Interviewer: An arginine on a strand of our target, a bacterial cytotoxin, stands out in a site made mostly of helices. The binder is a nanobody, numbered sequentially along its chain.

The target is: MRVARDPQFIREFTALPKTMQERATQKLALFLENPRHPSLRVKKMEGRGNVWEARITRDYRFTFEIIGDLCKLRRIGTHDILKRP

The starting binder is: EVQLVESGGGLVQPGGSLRLSCTASGMIDSLFVMGWYRQAPGNQRELAATIFNSGSATYADSVKGRFTISRDKNTVYLQMNSLKPEDTAVYYCHLFRMGIYEDIRAYWGQGTQVTVSS

Folding the sequences together gives this model.
């Protein structure tokens, strides 16, 4: 699986608190190696085609889309990103 | 390219200790995390411990209190104390890096066997 980042994901990641950047990096590393790990709570988003969400912490998550063997990271932030994932 | 060179595995009795080391070469300034994954026979590879550039560390529940990860620049160490037969696995050094405009990448060592047996 190849992974790429949308520019919006990059901006939102950089805007996270430093400690959350570390947590997100840890979860992204785990996601790359085992996207089915239970702690990630990966779910397909209803009504959004091929857009998915994964959990970083209780309050933080990221969204991604799967295009063949490419995983494109879309948003990262608090629960509010699910309004426009 | 990043290359990982690891050492320190071996055979030890229950209750014993081992220290693993891993040196990353070719690394440049970027956000990254290093750590150790392990894979027991018949199981999926699982995270054991991670450490960031800041020195912040995290551990799997199964090793917390017994394993200590530490870092000196681009060398990471895993001190494994109070070893149990359940810790028997191949241990892989792992580096995950993420630059501003580069693809996300993971790098793996070739693995070192740790066997805890009477």
């Amino acid at each position: 699986m190849r992974v790429a980042r949308d520019p919006q994901f990059i901006r939102e990641f950089t805007a996270l608190p430093k400690t959350m950047q570390e947590r997100a990096t840890q979860k992204l590393a785990l996601f790359l190696e085992n996207p089915r790990h239970p702690s990630l709570r990966v779910k397909k988003m209803e009504g959004r085609g091929n857009v998915w969400e994964a959990r970083i912490t209780r309050d933080y998550r990221f969204t991604f889309e799967i295009i063949g063997d490419l995983c494109k990271l879309r948003r990262i932030g608090t629960h509010d990103i699910l309004k426009r994932p | 390219e990043v290359q990982l060179v690891e050492s320190g595995g071996g055979l030890v009795q229950p209750g014993g200790s081992l220290r693993l080391s891993c040196t990353a070469s070719g690394m440049i300034d970027s956000l990254f995390v290093m750590g150790w994954y392990r894979q027991a026979p018949g199981n999926q590879r699982e995270l054991a411990a991670t450490i960031f550039n800041s020195g912040s560390a995290t551990y799997a529940d199964s090793v917390k209190g017994r394993f200590t990860i530490s870092r000196d620049k681009n060398t990471v160490y895993l001190q494994m104390n109070s070893l149990k037969p359940e810790d028997t696995a191949v241990y892989y050094c792992h580096l995950f890096r993420m630059g501003i405009y580069e693809d996300i990448r993971a790098y793996w060592g070739q693995g070192t066997q740790v066997t805890v047996s009477s």

How do they meet?

Designer: That arginine, target Arg5, hydrogen-bonds to the backbone of the binder's CDR3 loop, while CDR2 meets target Glu22 and Gln26. All structures and outcomes here are computed, not measured.

Interviewer: Start with serine 54 to threonine in CDR2 and histidine 94 to aspartate in CDR3. The serine hydrogen-bonds to target Glu22, and the histidine grazes target Ala29 and Glu33. Tell me what the pair does to affinity.

Designer: Lowers it sharply, in the prediction. No reliable complex emerges, so the starting design remains the parent, the best so far. Aspartate might repel target Glu33, but neither swap is isolated.

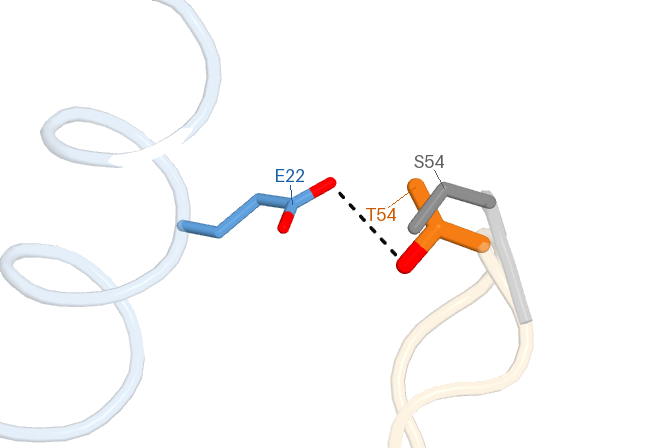
Serine 54 to threonine beside target Glu22, with the old side chain gray, the new one orange and target residues blue. Throughout, dashed lines are the polar contacts of just the one model drawn; a bond that most other predictions lack is treated as absent in the text.

Interviewer: What outcome is expected from leucine 31 to isoleucine in CDR1 with glycine 99 to proline in CDR3? The leucine rests against target Phe13, and the glycine's backbone bonds to target Arg5.

Designer: Probably improved binding, and this becomes the parent. Pro99 keeps the bond, while Ile31 has no consistent contact here. CDR2 gains backbone bonds to target Glu22 but loses a bond to Gln26. Proline may stiffen CDR3 in a useful shape, though either swap could be responsible.

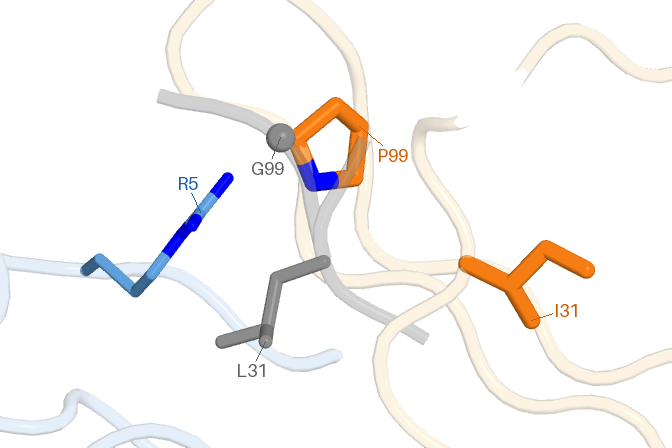
Leucine 31 to isoleucine and glycine 99 to proline, with target Arg5 and the old binder laid onto the new pose.

Interviewer: In CDR3, Phe96 nestles among target Thr25, Leu28, Ala29 and Leu32. Is phenylalanine 96 to tryptophan likely to harm binding?

Designer: Yes, severe harm is predicted, so the parent stays. The variant cannot be placed with confidence. I suspect the double ring is too bulky for this largely nonpolar stretch of helix.

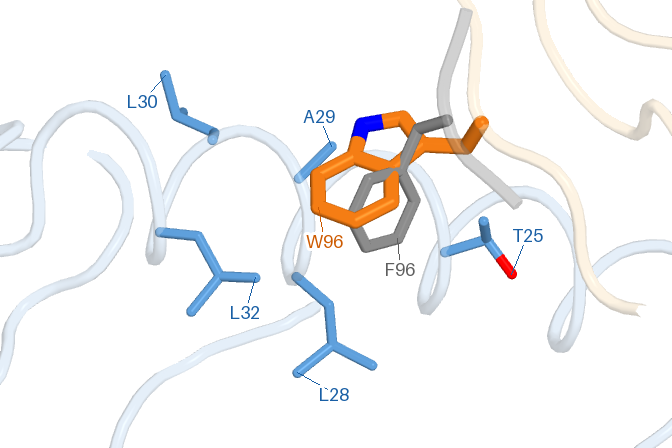
Phenylalanine 96 to tryptophan, laid onto the earlier pose, with target Thr25, Leu28, Ala29 and Leu32.

Interviewer: Nearby, binder Met98 lies against target Phe13 and Leu28. Is the effect of methionine 98 to tryptophan positive, negative or null?

Designer: Strongly negative for predicted affinity, and methionine stays. Again there is no trustworthy bound structure. A flexible chain can probably settle between those hydrophobic residues where a rigid ring cannot.

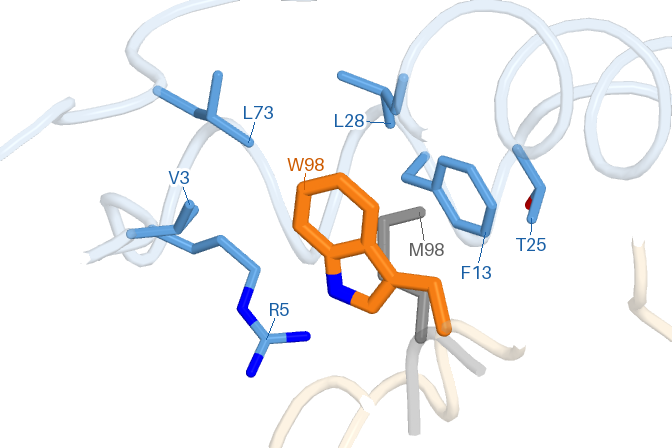
Methionine 98 to tryptophan amid target residues including Phe13, Thr25 and Leu28.

Interviewer: Ile100 in CDR3 contacts target Thr14. Does isoleucine 100 to leucine favour binding or disfavour it?

Designer: Neither, the prediction suggests, so the parent is kept. Leucine leaves target Thr14 and only brushes Arg5 and Ile10, while CDR2 trades some contacts. That particular contact with Thr14 seems dispensable.

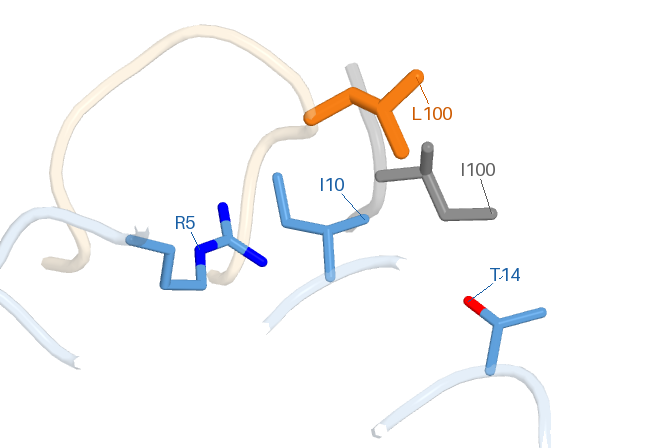
Isoleucine 100 to leucine, with target Arg5, Ile10 and Thr14.

Interviewer: Binder Pro99 bonds through its backbone to target Arg5. True or false: proline 99 to aspartate would boost affinity.

Designer: False; predicted affinity goes down, and proline stays. Despite its opposite charge, aspartate hardly reaches the arginine, and the backbone bond disappears. Loop shape may matter more here than charge.

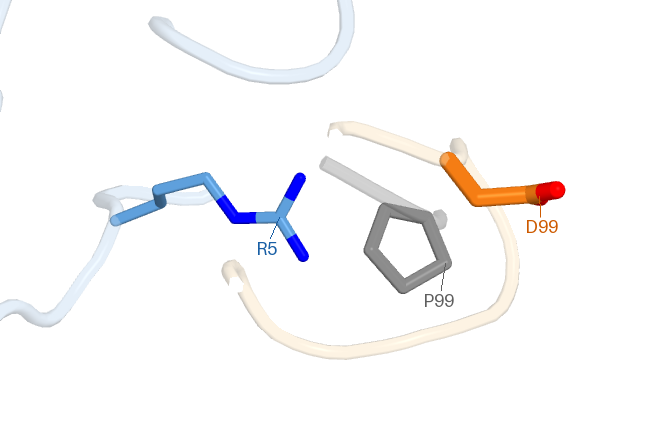
Proline 99 to aspartate beside target Arg5.

Interviewer: Phe52 in CDR2 leans on target Glu22, Arg23 and Gln26. Tell me what phenylalanine 52 to leucine does to affinity.

Designer: Raises it, as modelled, giving a new parent. Leucine keeps contact with target Glu22 and Gln26, though binder Ser54 loses a hydrogen bond to Glu22. A smaller side chain may fit better against the carbon stems of these polar residues, but no new contact explains the gain.

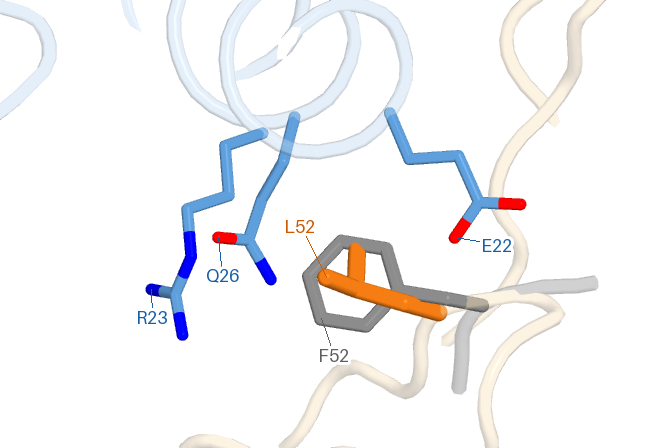
Phenylalanine 52 to leucine, with target Glu22, Arg23 and Gln26.

Interviewer: Val33 in CDR1 sits against target Thr25 and Gln26. What do you expect from valine 33 to isoleucine?

Designer: Diminished binding is expected, so valine stays. Isoleucine touches the same residues, but binder Thr50 switches from packing against target Gln26 to hydrogen-bonding with it. The extra carbon may nudge an already snug interface out of position.

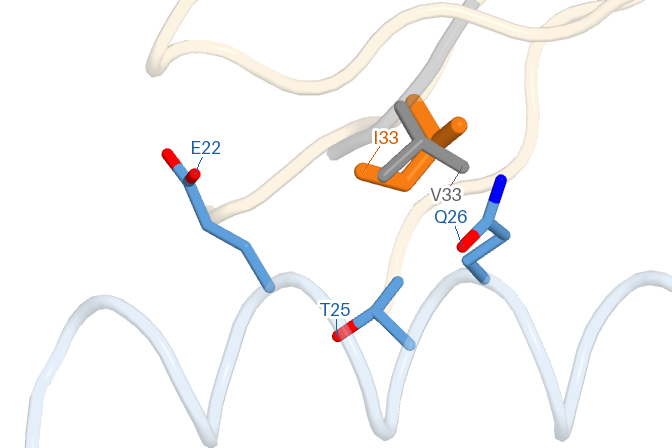
Valine 33 to isoleucine, with target Glu22, Thr25 and Gln26.

Interviewer: This round pairs asparagine 53 to serine with threonine 58 to asparagine, both in CDR2. Asn53 rests on target Glu22, and Thr58 skims target Gln26. Is that likely to be harmful?

Designer: Yes, weaker binding is predicted, and neither is kept. Binder Ser53 and Ser54 gain hydrogen bonds to target Glu22, Asn58 stays marginal, and Thr50 loses its packing against target Gln26. The new bonds may earn little because water competes for them, though the swaps' effects cannot be separated.

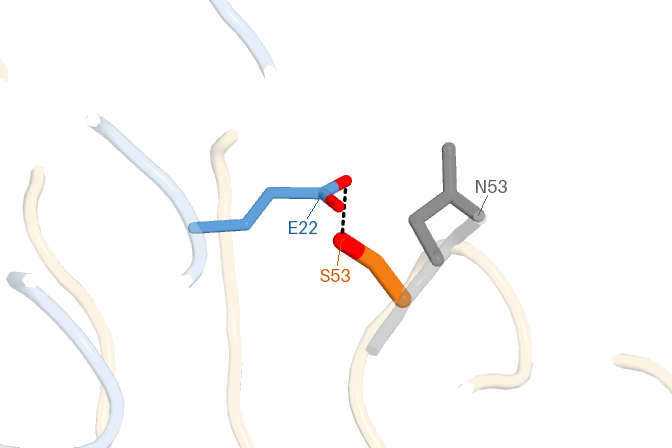
Asparagine 53 to serine beside target Glu22.

Interviewer: Return to binder Phe96, over target Thr25, Leu28, Ala29 and Leu32. Is phenylalanine 96 to tyrosine positive, negative or null for affinity?

Designer: Negative by a large computed margin, so phenylalanine stays. Tyrosine hydrogen-bonds to target Glu33 but leaves Thr25 and Leu28, and binder Met98 loses target Phe13. Satisfying the hydroxyl seems to pull the ring from its hydrophobic seat.

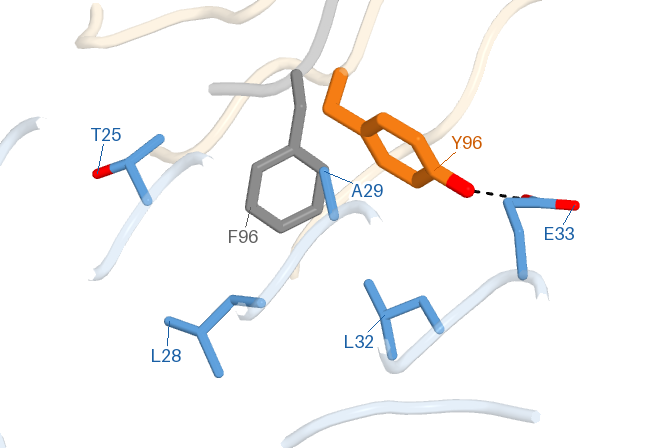
Phenylalanine 96 to tyrosine, with target Thr25, Leu28, Ala29, Leu32 and Glu33.

Interviewer: Take serine 54 to arginine with isoleucine 104 to phenylalanine. The serine's backbone bonds to target Glu22, and the isoleucine, in CDR3, lies on target Val3 and Arg5. Does the pair favour binding?

Designer: The prediction heavily disfavours it, and both are dropped. Arg54 only grazes target Glu22. Phe104 extends its reach to target Leu32 and Leu73, but binder Glu102 loses its backbone bond to target Arg5, and Met98 loses target Leu28. The ring may displace CDR3, although the new arginine could also contribute.

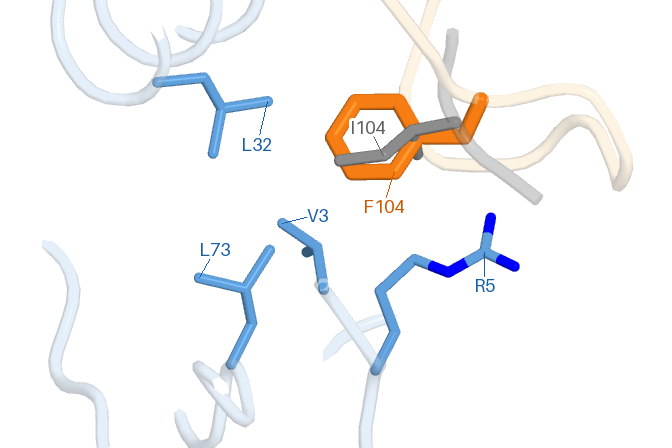
Isoleucine 104 to phenylalanine, with target Val3, Arg5, Leu32 and Leu73.

Interviewer: Ser56 in CDR2 has no lasting contact with the target. True or false: serine 56 to asparagine would boost affinity.

Designer: False; modelled affinity stays about level, and the parent stands. Asparagine finds no regular partner either, presumably because this position faces solvent.

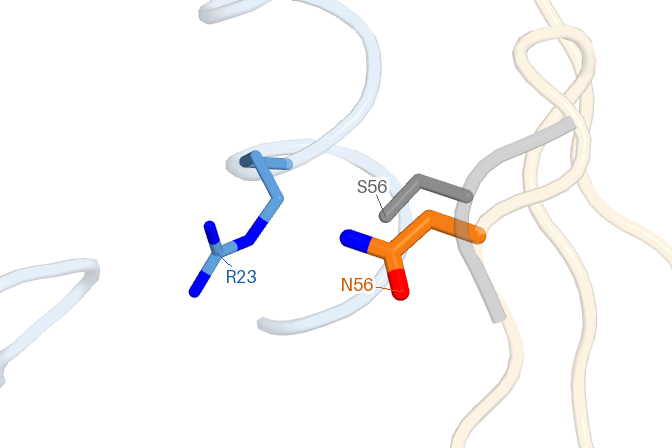
Serine 56 to asparagine, with target Arg23.

Interviewer: Phe32 in CDR1 just brushes target Thr25. Tell me what phenylalanine 32 to tyrosine does to affinity.

Designer: Raises it, by the prediction, and tyrosine joins the parent. It touches that threonine just as lightly, so the contacts do not explain the improvement. The hydroxyl might suit a partly exposed position.

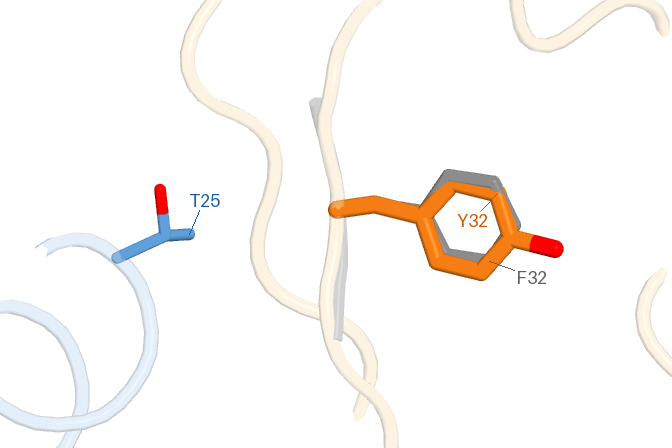
Phenylalanine 32 to tyrosine beside target Thr25.

Interviewer: In this parent, binder Val33 still meets target Thr25 and Gln26. What is the expected outcome of valine 33 to isoleucine now?

Designer: Probably much diminished binding, so valine stays. Isoleucine keeps those neighbours, but binder Thr50 again trades packing for a hydrogen bond, and framework Leu47 loses target Leu30. As before, I infer that added bulk shifts the surrounding interface.

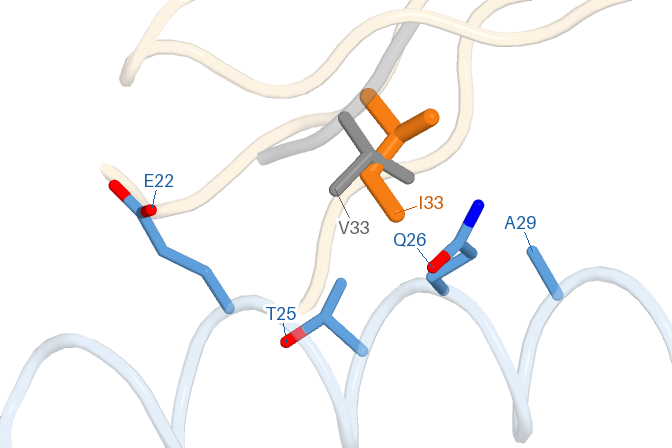
Valine 33 to isoleucine, with target Glu22, Thr25, Gln26 and Ala29.

Interviewer: Suppose valine 33 to isoleucine comes with threonine 58 to asparagine. The valine contacts target Thr25 and Gln26, and the threonine skims the latter. Is that likely to hurt?

Designer: Yes, badly, the prediction says, and neither carries forward. Both positions keep their contacts, but binder Leu47 and Thr50 lose packing, and Asn53 loses its backbone bond to target Glu22. Isoleucine alone already costs heavily, and asparagine offers no apparent rescue.

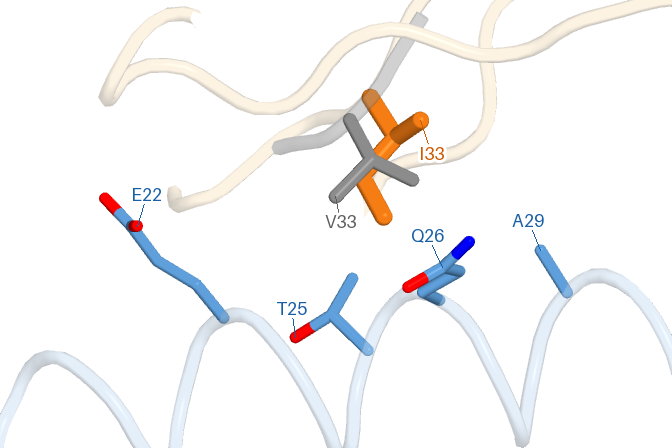
Valine 33 to isoleucine among target Glu22, Thr25, Gln26 and Ala29.

Interviewer: Binder Ile100 still rests on target Thr14. Is the effect of isoleucine 100 to proline positive, negative or null?

Designer: Negative for computed affinity, so isoleucine stays. Proline makes no sustained contact, and binder Ile104 loses target Val3. Since leucine also gives up target Thr14 without evident cost, proline's backbone constraint is the likelier cause.

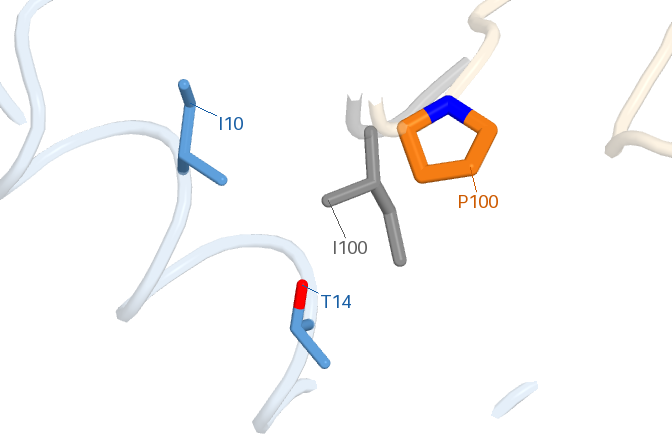
Isoleucine 100 to proline, with target Ile10 and Thr14.

Interviewer: Binder Ile104 covers target Val3 and Arg5. Does isoleucine 104 to tryptophan favour binding or disfavour it?

Designer: Disfavours it strongly, as modelled, and the parent holds. Like phenylalanine, tryptophan also reaches target Leu32 and Leu73. Meanwhile binder Ile31 shifts from target Phe13 and Gln21 to Lys18, and binder Leu47 loses target Leu30. A large ring here seems to buy local contact by disturbing the wider fit.

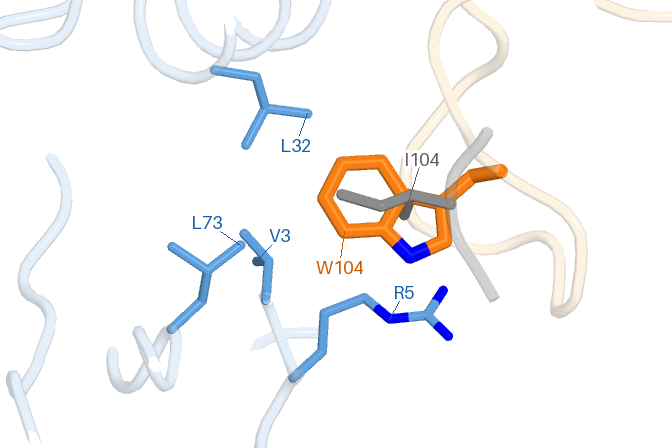
Isoleucine 104 to tryptophan, with target Val3, Arg5, Leu32 and Leu73.

Interviewer: Consider valine 33 to phenylalanine with phenylalanine 96 to leucine. The valine meets target Thr25 and Gln26, and the existing ring meets target Thr25, Leu28, Ala29 and Leu32. True or false: together they would boost affinity.

Designer: False; predicted affinity falls steeply, and both are dropped. No dependable complex forms in the model. Crowding at binder position 33 would fit the isoleucine rounds, but losing the ring at 96 could matter too.

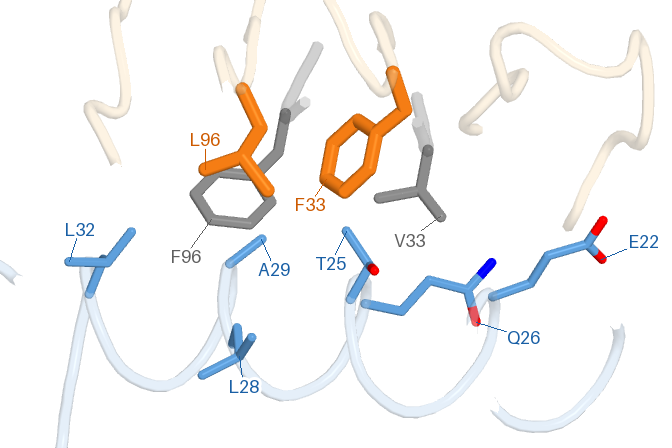
Phenylalanine 96 to leucine and valine 33 to phenylalanine, with target Thr25, Gln26, Leu28, Ala29 and Leu32.

Interviewer: Which design comes out best overall?

Designer: The one carrying leucine 31 to isoleucine, phenylalanine 32 to tyrosine, phenylalanine 52 to leucine and glycine 99 to proline. It is predicted to bind far better than the start, with a confidently modelled interface.

Its sequence is: EVQLVESGGGLVQPGGSLRLSCTASGMIDSIYVMGWYRQAPGNQRELAATILNSGSATYADSVKGRFTISRDKNTVYLQMNSLKPEDTAVYYCHLFRMPIYEDIRAYWGQGTQVTVSS

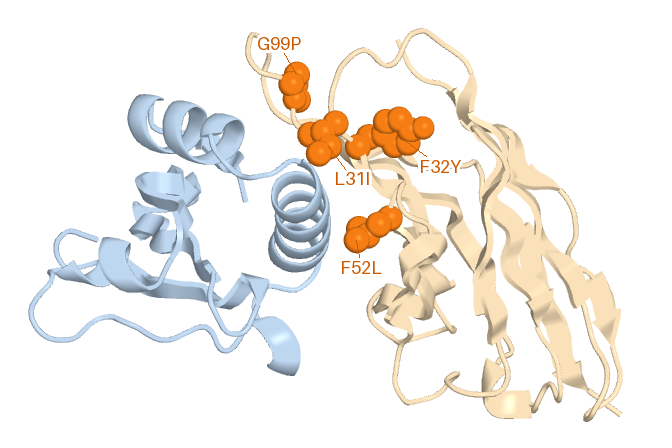
The whole final complex, with the target pale blue, the binder pale orange and side chains that differ from the start as orange spheres.

Interviewer: So what does this target want from a binder?

Designer: The predictions favour closely sized hydrophobic side chains against its helices. That means binder Phe96 over target Thr25, Leu28, Ala29 and Leu32, flexible Met98 beside target Phe13, small Val33 against target Thr25 and Gln26, and Leu52 along target Glu22 and Gln26.

At the strand, they favour Ile104 on target Val3 and Arg5, with the backbones of binder Pro99 and Glu102 bonding to that arginine. Tyrosine is preferred at binder position 32 for unclear reasons, while 56 tolerates asparagine and 100 tolerates leucine.

They argue against extra bulk at binder positions 33, 96, 98 and 104, aspartate at 99 and proline at 100. Here, a new hydrogen bond or a longer reach is expected to be a poor trade when it unsettles the packing already in place.